An arginine flanked by two tryptophans sits in a loop of our target, a TIR domain-containing protein from SAR202 cluster bacterium JH545. It offers a 63-residue minibinder both a positive charge and a long side chain to pack against. Every structure here is a prediction, and every effect is computed from the modelled interface rather than measured.

Target: MAKAGVRLFVSFEYDQDLQNARNFVTQARGRGYARPILDNSLNEERRSQDSAWMKKARHLIRGSDIVVIILGPDTHNAPGVAKEIQVAVELNKKIIQIRPQGSTYSGHPNLKSQVLVWRWKNLDPVLQPIPTTRQHR

Starting binder: MSEEEEDEEEFREFLEFYREYVKRNGLEDEIVKIERRNGNPYLYPRPREEGKSVLEEIEELLR

Modelled complex:
Amino acid sequence: MAKAGVRLFVSFEYDQDLQNARNFVTQARGRGYARPILDNSLNEERRSQDSAWMKKARHLIRGSDIVVIILGPDTHNAPGVAKEIQVAVELNKKIIQIRPQGSTYSGHPNLKSQVLVWRWKNLDPVLQPIPTTRQHR
Amino acid sequence: MSEEEEDEEEFREFLEFYREYVKRNGLEDEIVKIERRNGNPYLYPRPREEGKSVLEEIEELLR
Repeated sequence: MAKAGVRLFVSFEYDQDLQNARNFVTQARGRGYARPILDNSLNEERRSQDSAWMKKARHLIRGSDIVVIILGPDTHNAPGVAKEIQVAVELNKKIIQIRPQGSTYSGHPNLKSQVLVWRWKNLDPVLQPIPTTRQHR
Repeated sequence: MSEEEEDEEEFREFLEFYREYVKRNGLEDEIVKIERRNGNPYLYPRPREEGKSVLEEIEELLR
């Protein structure tokens, strides 16, 4: 119910974390999140330098409720992730960072938000939009 | 309910969803390894190993 209305944009380092991002999207669909957005049309180097890609990324992020950063070994150096973070911050989007279970990856250097361990009991309470009024049923 | 029982239940719920997903999208014959980590289902393509289809793996795991 609450999950069906939440639009997620997934940001990740293309060369290292594509499979993790795909797993996240598939898991999210299985938990009832509709159509998590994953843009994997360009490799990491070209994504950051392609103006058409940037326009598409901005459009998709604007239409999302939450931007999810998949943390991996090279996320801190990923120019595409850095640009997507910049856009998400400019558009005042809620940003959630997650790391795989058992990893010690730290959060992206451009963000101060808490890093969550990738376990859906941790994620489900946070992957909800804040309602205009206090949530009740 | 223990954490292990909750993790197993969540994994089974995913498998039921994924079975319908592969059928609806014509993906029954994909060769995919399914791993469980604390209830989270991780899926990896199997590039050329002798193995079962994703539908066969799902049905075996649900048994």

The arginine is target R119, and the binder's acidic N-terminal loop lies beside it. The binder's first helix meets target T26 and R29 to R31, while its second strand runs past Q19, N23 and Q27. Each round edits the parent sequence, meaning the best binder so far.

## Round 1: E3K/D7A

Binder loop residues E3 and D7 both form salt bridges with target R119, and E3 also packs against it. For mutant E3K/D7A, predicted binding is greatly diminished. No reliable pose emerges. Removing acids and adding a lysine beside an arginine probably spoils the charge match, though the edits cannot be judged separately.

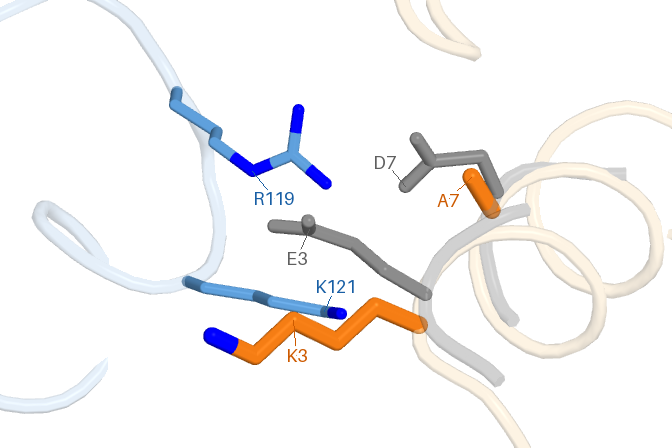
E3K/D7A near target R119 and K121, with old side chains in gray, new ones in orange and target residues in blue. These views use one predicted model apiece and draw its polar contacts as dashes; the text follows the consensus of the predictions, so the two can differ.

## Round 2: E6W/R37I

In the loop, E6 packs and forms a salt bridge with target K121. In the first strand, the backbone of R37 hydrogen-bonds to target Q101. The E6W/R37I variant's affinity is estimated to be higher than that of the parent sequence, and both edits are carried forward.

W6 packs on target Q27, R119 and W120 and hydrogen-bonds to the backbone of W118, while I37 makes no lasting contact. Binder E4 gains a salt bridge with target R99 and a hydrogen bond to Q101. E3 trades its side-chain contacts with R119 for a backbone hydrogen bond, and E10 loses its salt bridge with R31. The broad indole ring plausibly anchors a rearranged loop, but neither edit is tested alone.

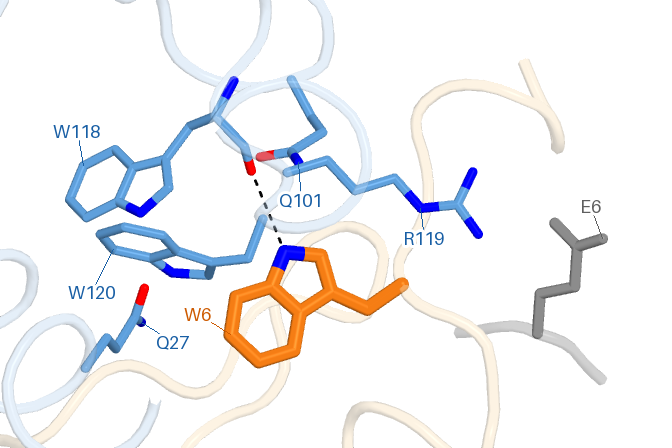
E6W with target Q27, Q101, W118, R119 and W120.

## Round 3: E5S/Y44P

Loop residue E5 hydrogen-bonds to target R119 through its backbone, and Y44, in the second strand, has no stable contact. Versus the parent sequence, E5S/Y44P is predicted to bind far worse. The binder cannot be placed with confidence. Proline lacks a backbone NH and may distort the strand, although the serine could also contribute.

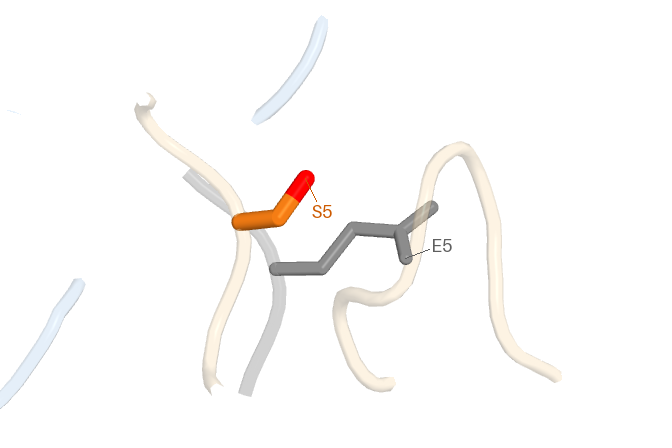
E5S, with no target residue near enough to be drawn.

## Round 4: E5Q/D7E

E5 has its backbone bond to target R119, and D7 now forms salt bridges with both R119 and K121. Computed scoring places E5Q/D7E far below the parent sequence, without a dependable pose. D7E keeps the charge but lengthens the side chain, so exact reach may matter here. The charge lost at position 5 is another possible cause.

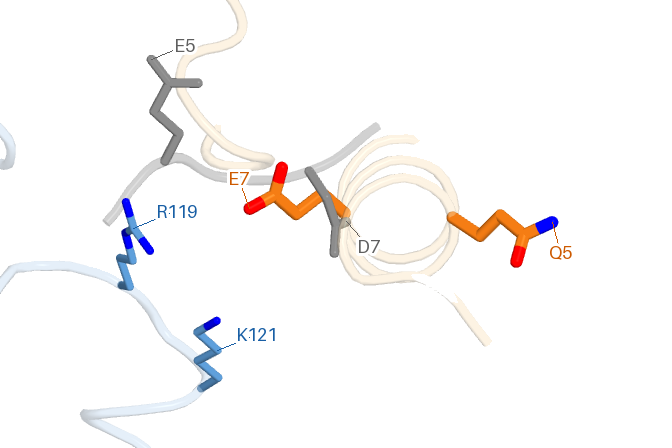
E5Q/D7E with target R119 and K121.

## Round 5: E4F

Loop residue E4 forms a salt bridge with target R99, packs on V117, and hydrogen-bonds to Q101 and the backbone of G102. As I read the prediction, E4F is a large loss for binding. The complex becomes uncertain, probably because a phenyl ring can replace neither the carboxylate's charge nor its hydrogen bonding.

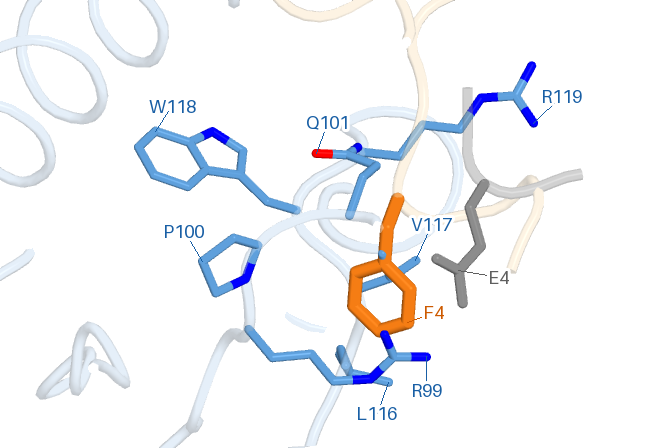
E4F with target residues including R99, Q101, V117 and R119.

## Round 6: E5M/Y44F

E5 reaches target R119 by its backbone, while Y44 has no persistent partner. Mutant E5M/Y44F shows diminished binding in the model. M5 packs on target Q101 in place of the R119 bond, and F44 packs on Q19. Binder Y21 gains target R29, while F14 leaves T26. The new packing may not repay the lost hydrogen bond.

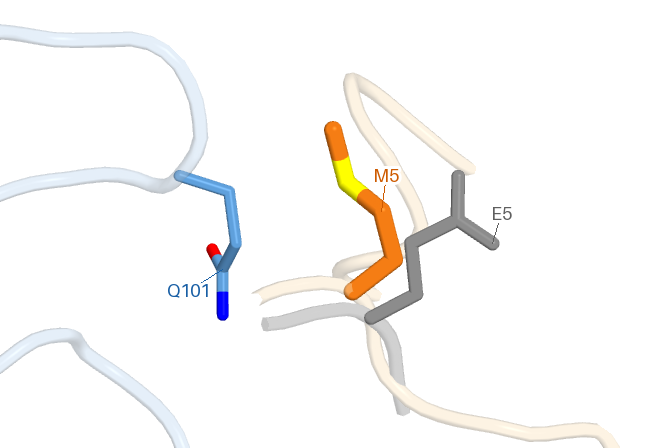
E5M with target Q101.

## Round 7: E10V/F17K

In the first helix, E10 packs on target R119 and K121 and forms a salt bridge with R119. F17 rests on target R29 and G30. The E10V/F17K variant's estimated affinity is far lower than that of the parent sequence, and no convincing pose appears. Either edit could be responsible: valine removes an acid and favors helices less, while lysine brings positive charge toward target arginines.

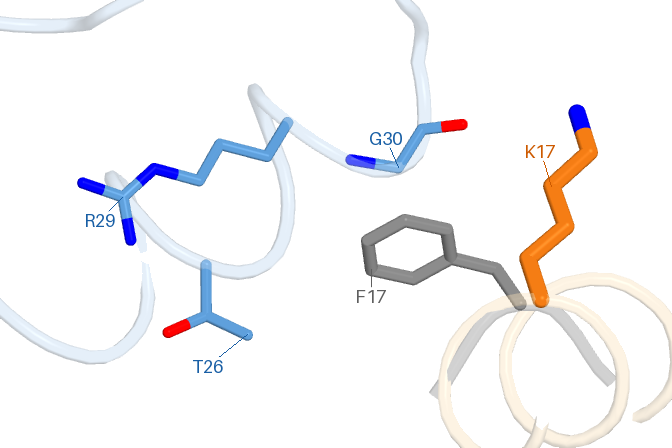
F17K with target T26, R29 and G30.

## Round 8: E13Y/Y44R

Helix residue E13 only grazes target R31, and Y44 holds no regular contact. Versus the parent sequence, E13Y/Y44R is expected to bind much worse, with no trustworthy placement. Such sparse contacts do not explain the result. One possibility is that both edits make the binder less negative against a basic surface.

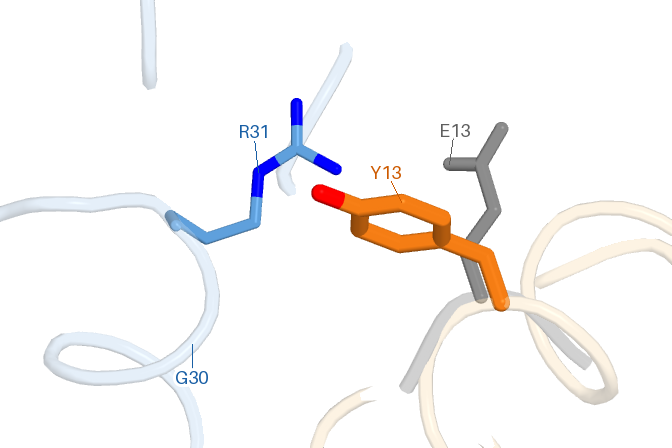
E13Y with target G30 and R31.

## Round 9: E4Y

We return to E4, which contacts target R99, Q101, G102 and V117. Scoring of the modelled complex puts E4Y far below the parent sequence. The pose is unresolved, as with phenylalanine. Adding a hydroxyl to the ring seems no substitute for a negative charge beside R99.

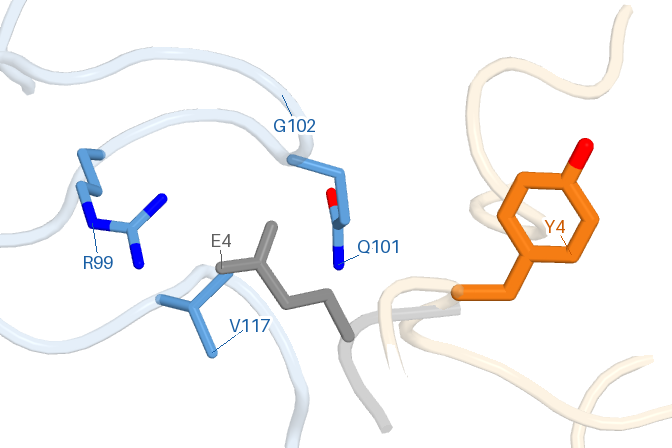
E4Y with target R99, Q101, G102 and V117.

## Round 10: E3M/E10L

The backbone of E3 bonds to target R119, while E10 pairs with that arginine and packs against it and K121. The way I see it, E3M/E10L is a large predicted loss for binding. No firm pose is found. Leucine suits a helix, so lost charge is a likelier common thread with round 7 than helix stability, though both rounds include a second edit.

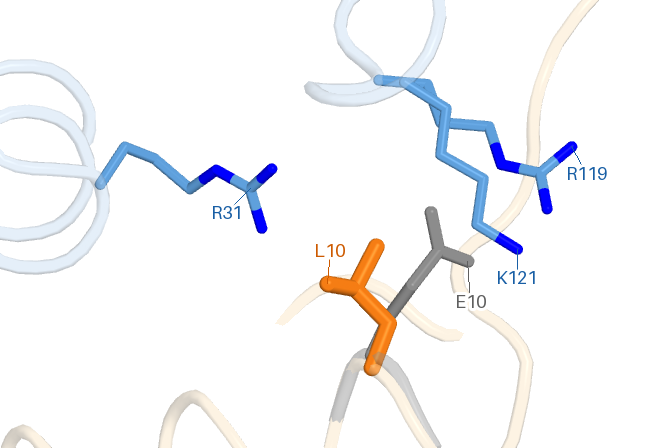
E10L with target R31, R119 and K121.

## Round 11: D7W

D7 bridges the positive charges of target R119 and K121. For mutant D7W, computed binding is sharply diminished, and the binder has no assured position. This edit isolates position 7. Together with the alanine and glutamate variants, it suggests a need for a short acid.

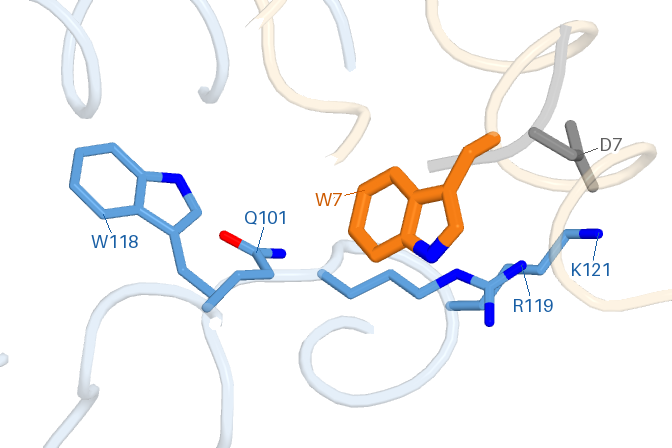
D7W with target Q101, W118, R119 and K121.

## Round 12: F17L

Helix residue F17 packs against target R29 and G30. The F17L variant's affinity is estimated to exceed that of the parent sequence, so the edit is kept. L17 packs on target R31, and binder Y21 takes over R29 and G30. Binder N40 gains packing on target W118, while F14 loses T26. A smaller nonpolar side chain probably lets the helix settle differently, bringing Y21 into use.

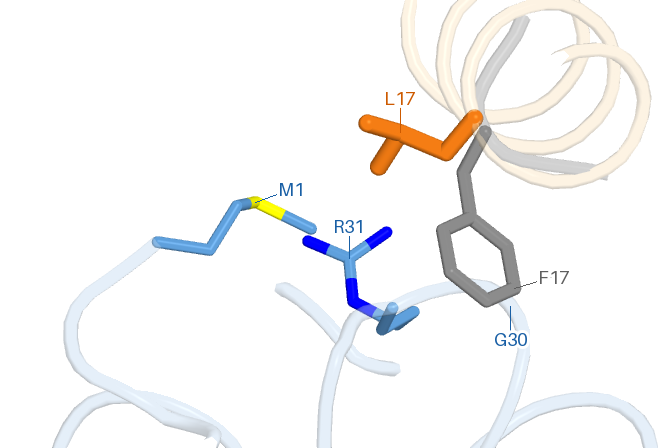
F17L with target M1, G30 and R31.

## Round 13: E5K/Y44L

E5 retains its backbone bond to target R119, and Y44 now packs on Q19. Versus the parent sequence, E5K/Y44L is predicted to bind about equally well, and it is not adopted. K5 preserves the backbone bond, while L44 only brushes Q19. Position 5 apparently tolerates charge reversal, which shifts suspicion toward Y44P and D7E in rounds 3 and 4.

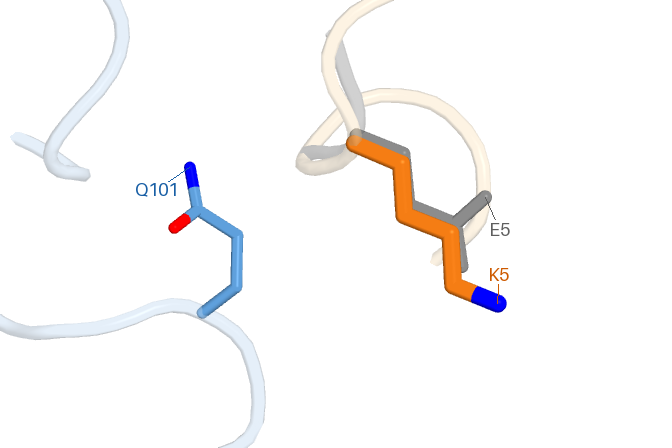
E5K with target Q101.

## Round 14: L43T/Y44F

In the second strand, L43 packs on target T26 and hydrogen-bonds to N23 through its backbone. Y44 packs on Q19. Computed scoring ranks L43T/Y44F above the parent sequence, and both edits are carried forward.

T43 keeps the N23 bond without the T26 packing, and F44 stays on Q19. Binder Y42 gains target Q19 and N20, while P41 loses a backbone bond to N23. Threonine favors strands and may seat this one better. Y44F also appears in the poorer variant of round 6, but neither round isolates its effect.

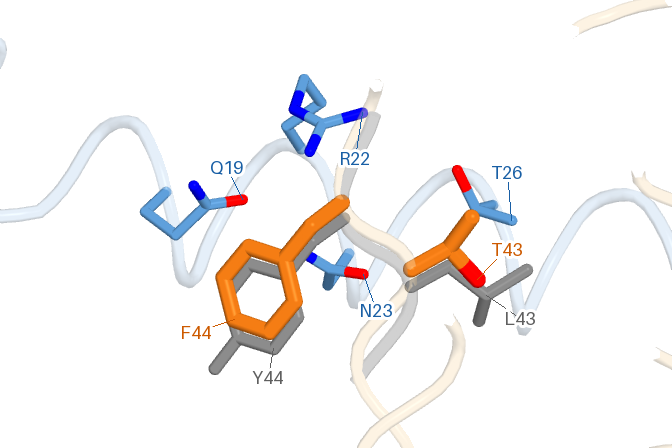
L43T/Y44F with target Q19, R22, N23 and T26.

## Round 15: E4R/P41I

E4 still engages target R99, Q101, G102 and V117. In the second strand, the backbone of P41 hydrogen-bonds to target Q27. I take E4R/P41I to be a large loss for modelled binding. No credible pose remains. An arginine facing R99 should be repelled, but the proline edit may matter too.

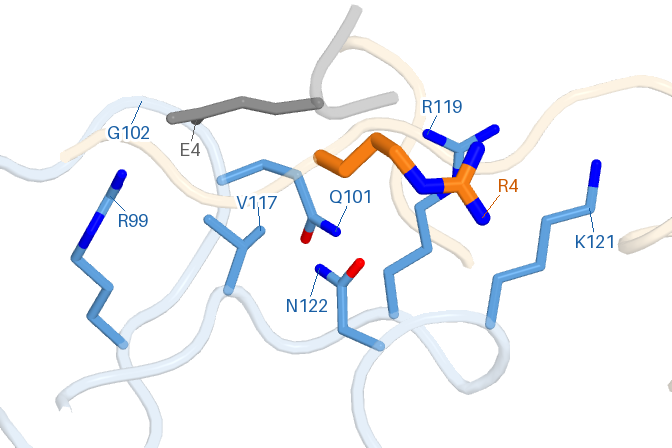
E4R with target residues including R99, Q101, G102 and V117.

## Round 16: P41I

Here only P41 changes, the residue whose backbone bonds to target Q27. Mutant P41I has greatly diminished predicted binding and no well-defined pose. This edit alone could therefore account for round 15. Isoleucine retains a backbone carbonyl, so proline's contribution is probably its rigid geometry.

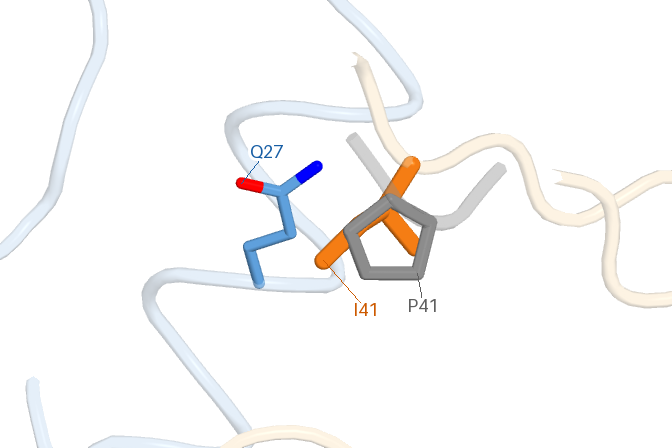
P41I with target Q27.

## What the target wants

The best design comes from round 14 and carries E6W/F17L/R37I/L43T/Y44F. Its interface is confidently modelled, and it is predicted to bind far better than the starting binder.

Final binder: MSEEEWDEEEFREFLELYREYVKRNGLEDEIVKIERINGNPYTFPRPREEGKSVLEEIEELLR

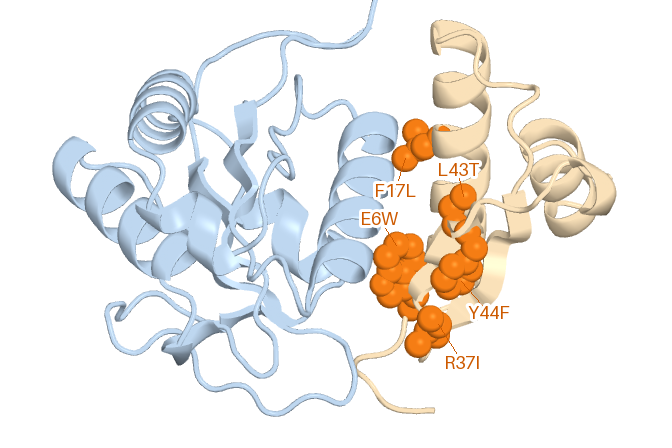
The whole final complex, with the target in pale blue, the binder in pale orange and side chains that differ from the start as orange spheres.

The predictions favor acids facing the target's basic residues: binder E4 at R99, the short D7 at R119 and K121, and, on less direct evidence, E10 at R119. Among these charges they favor tryptophan at position 6, packed against target Q27, R119 and W120. Position 5 works through its backbone and seems more permissive.

Along the helix, they favor leucine at 17 against target R31, with Y21 covering R29 and G30. In the strand, they favor proline at 41, with Y42 spanning target Q19, N20, N23 and W118, followed by threonine and phenylalanine as a pair.

They argue against aromatic rings at binder positions 4 and 7 and against replacing P41 with isoleucine. On the evidence of paired edits only, they also discourage removing the acids at 3, 10 and 13, lysine at 17, and proline or arginine at 44.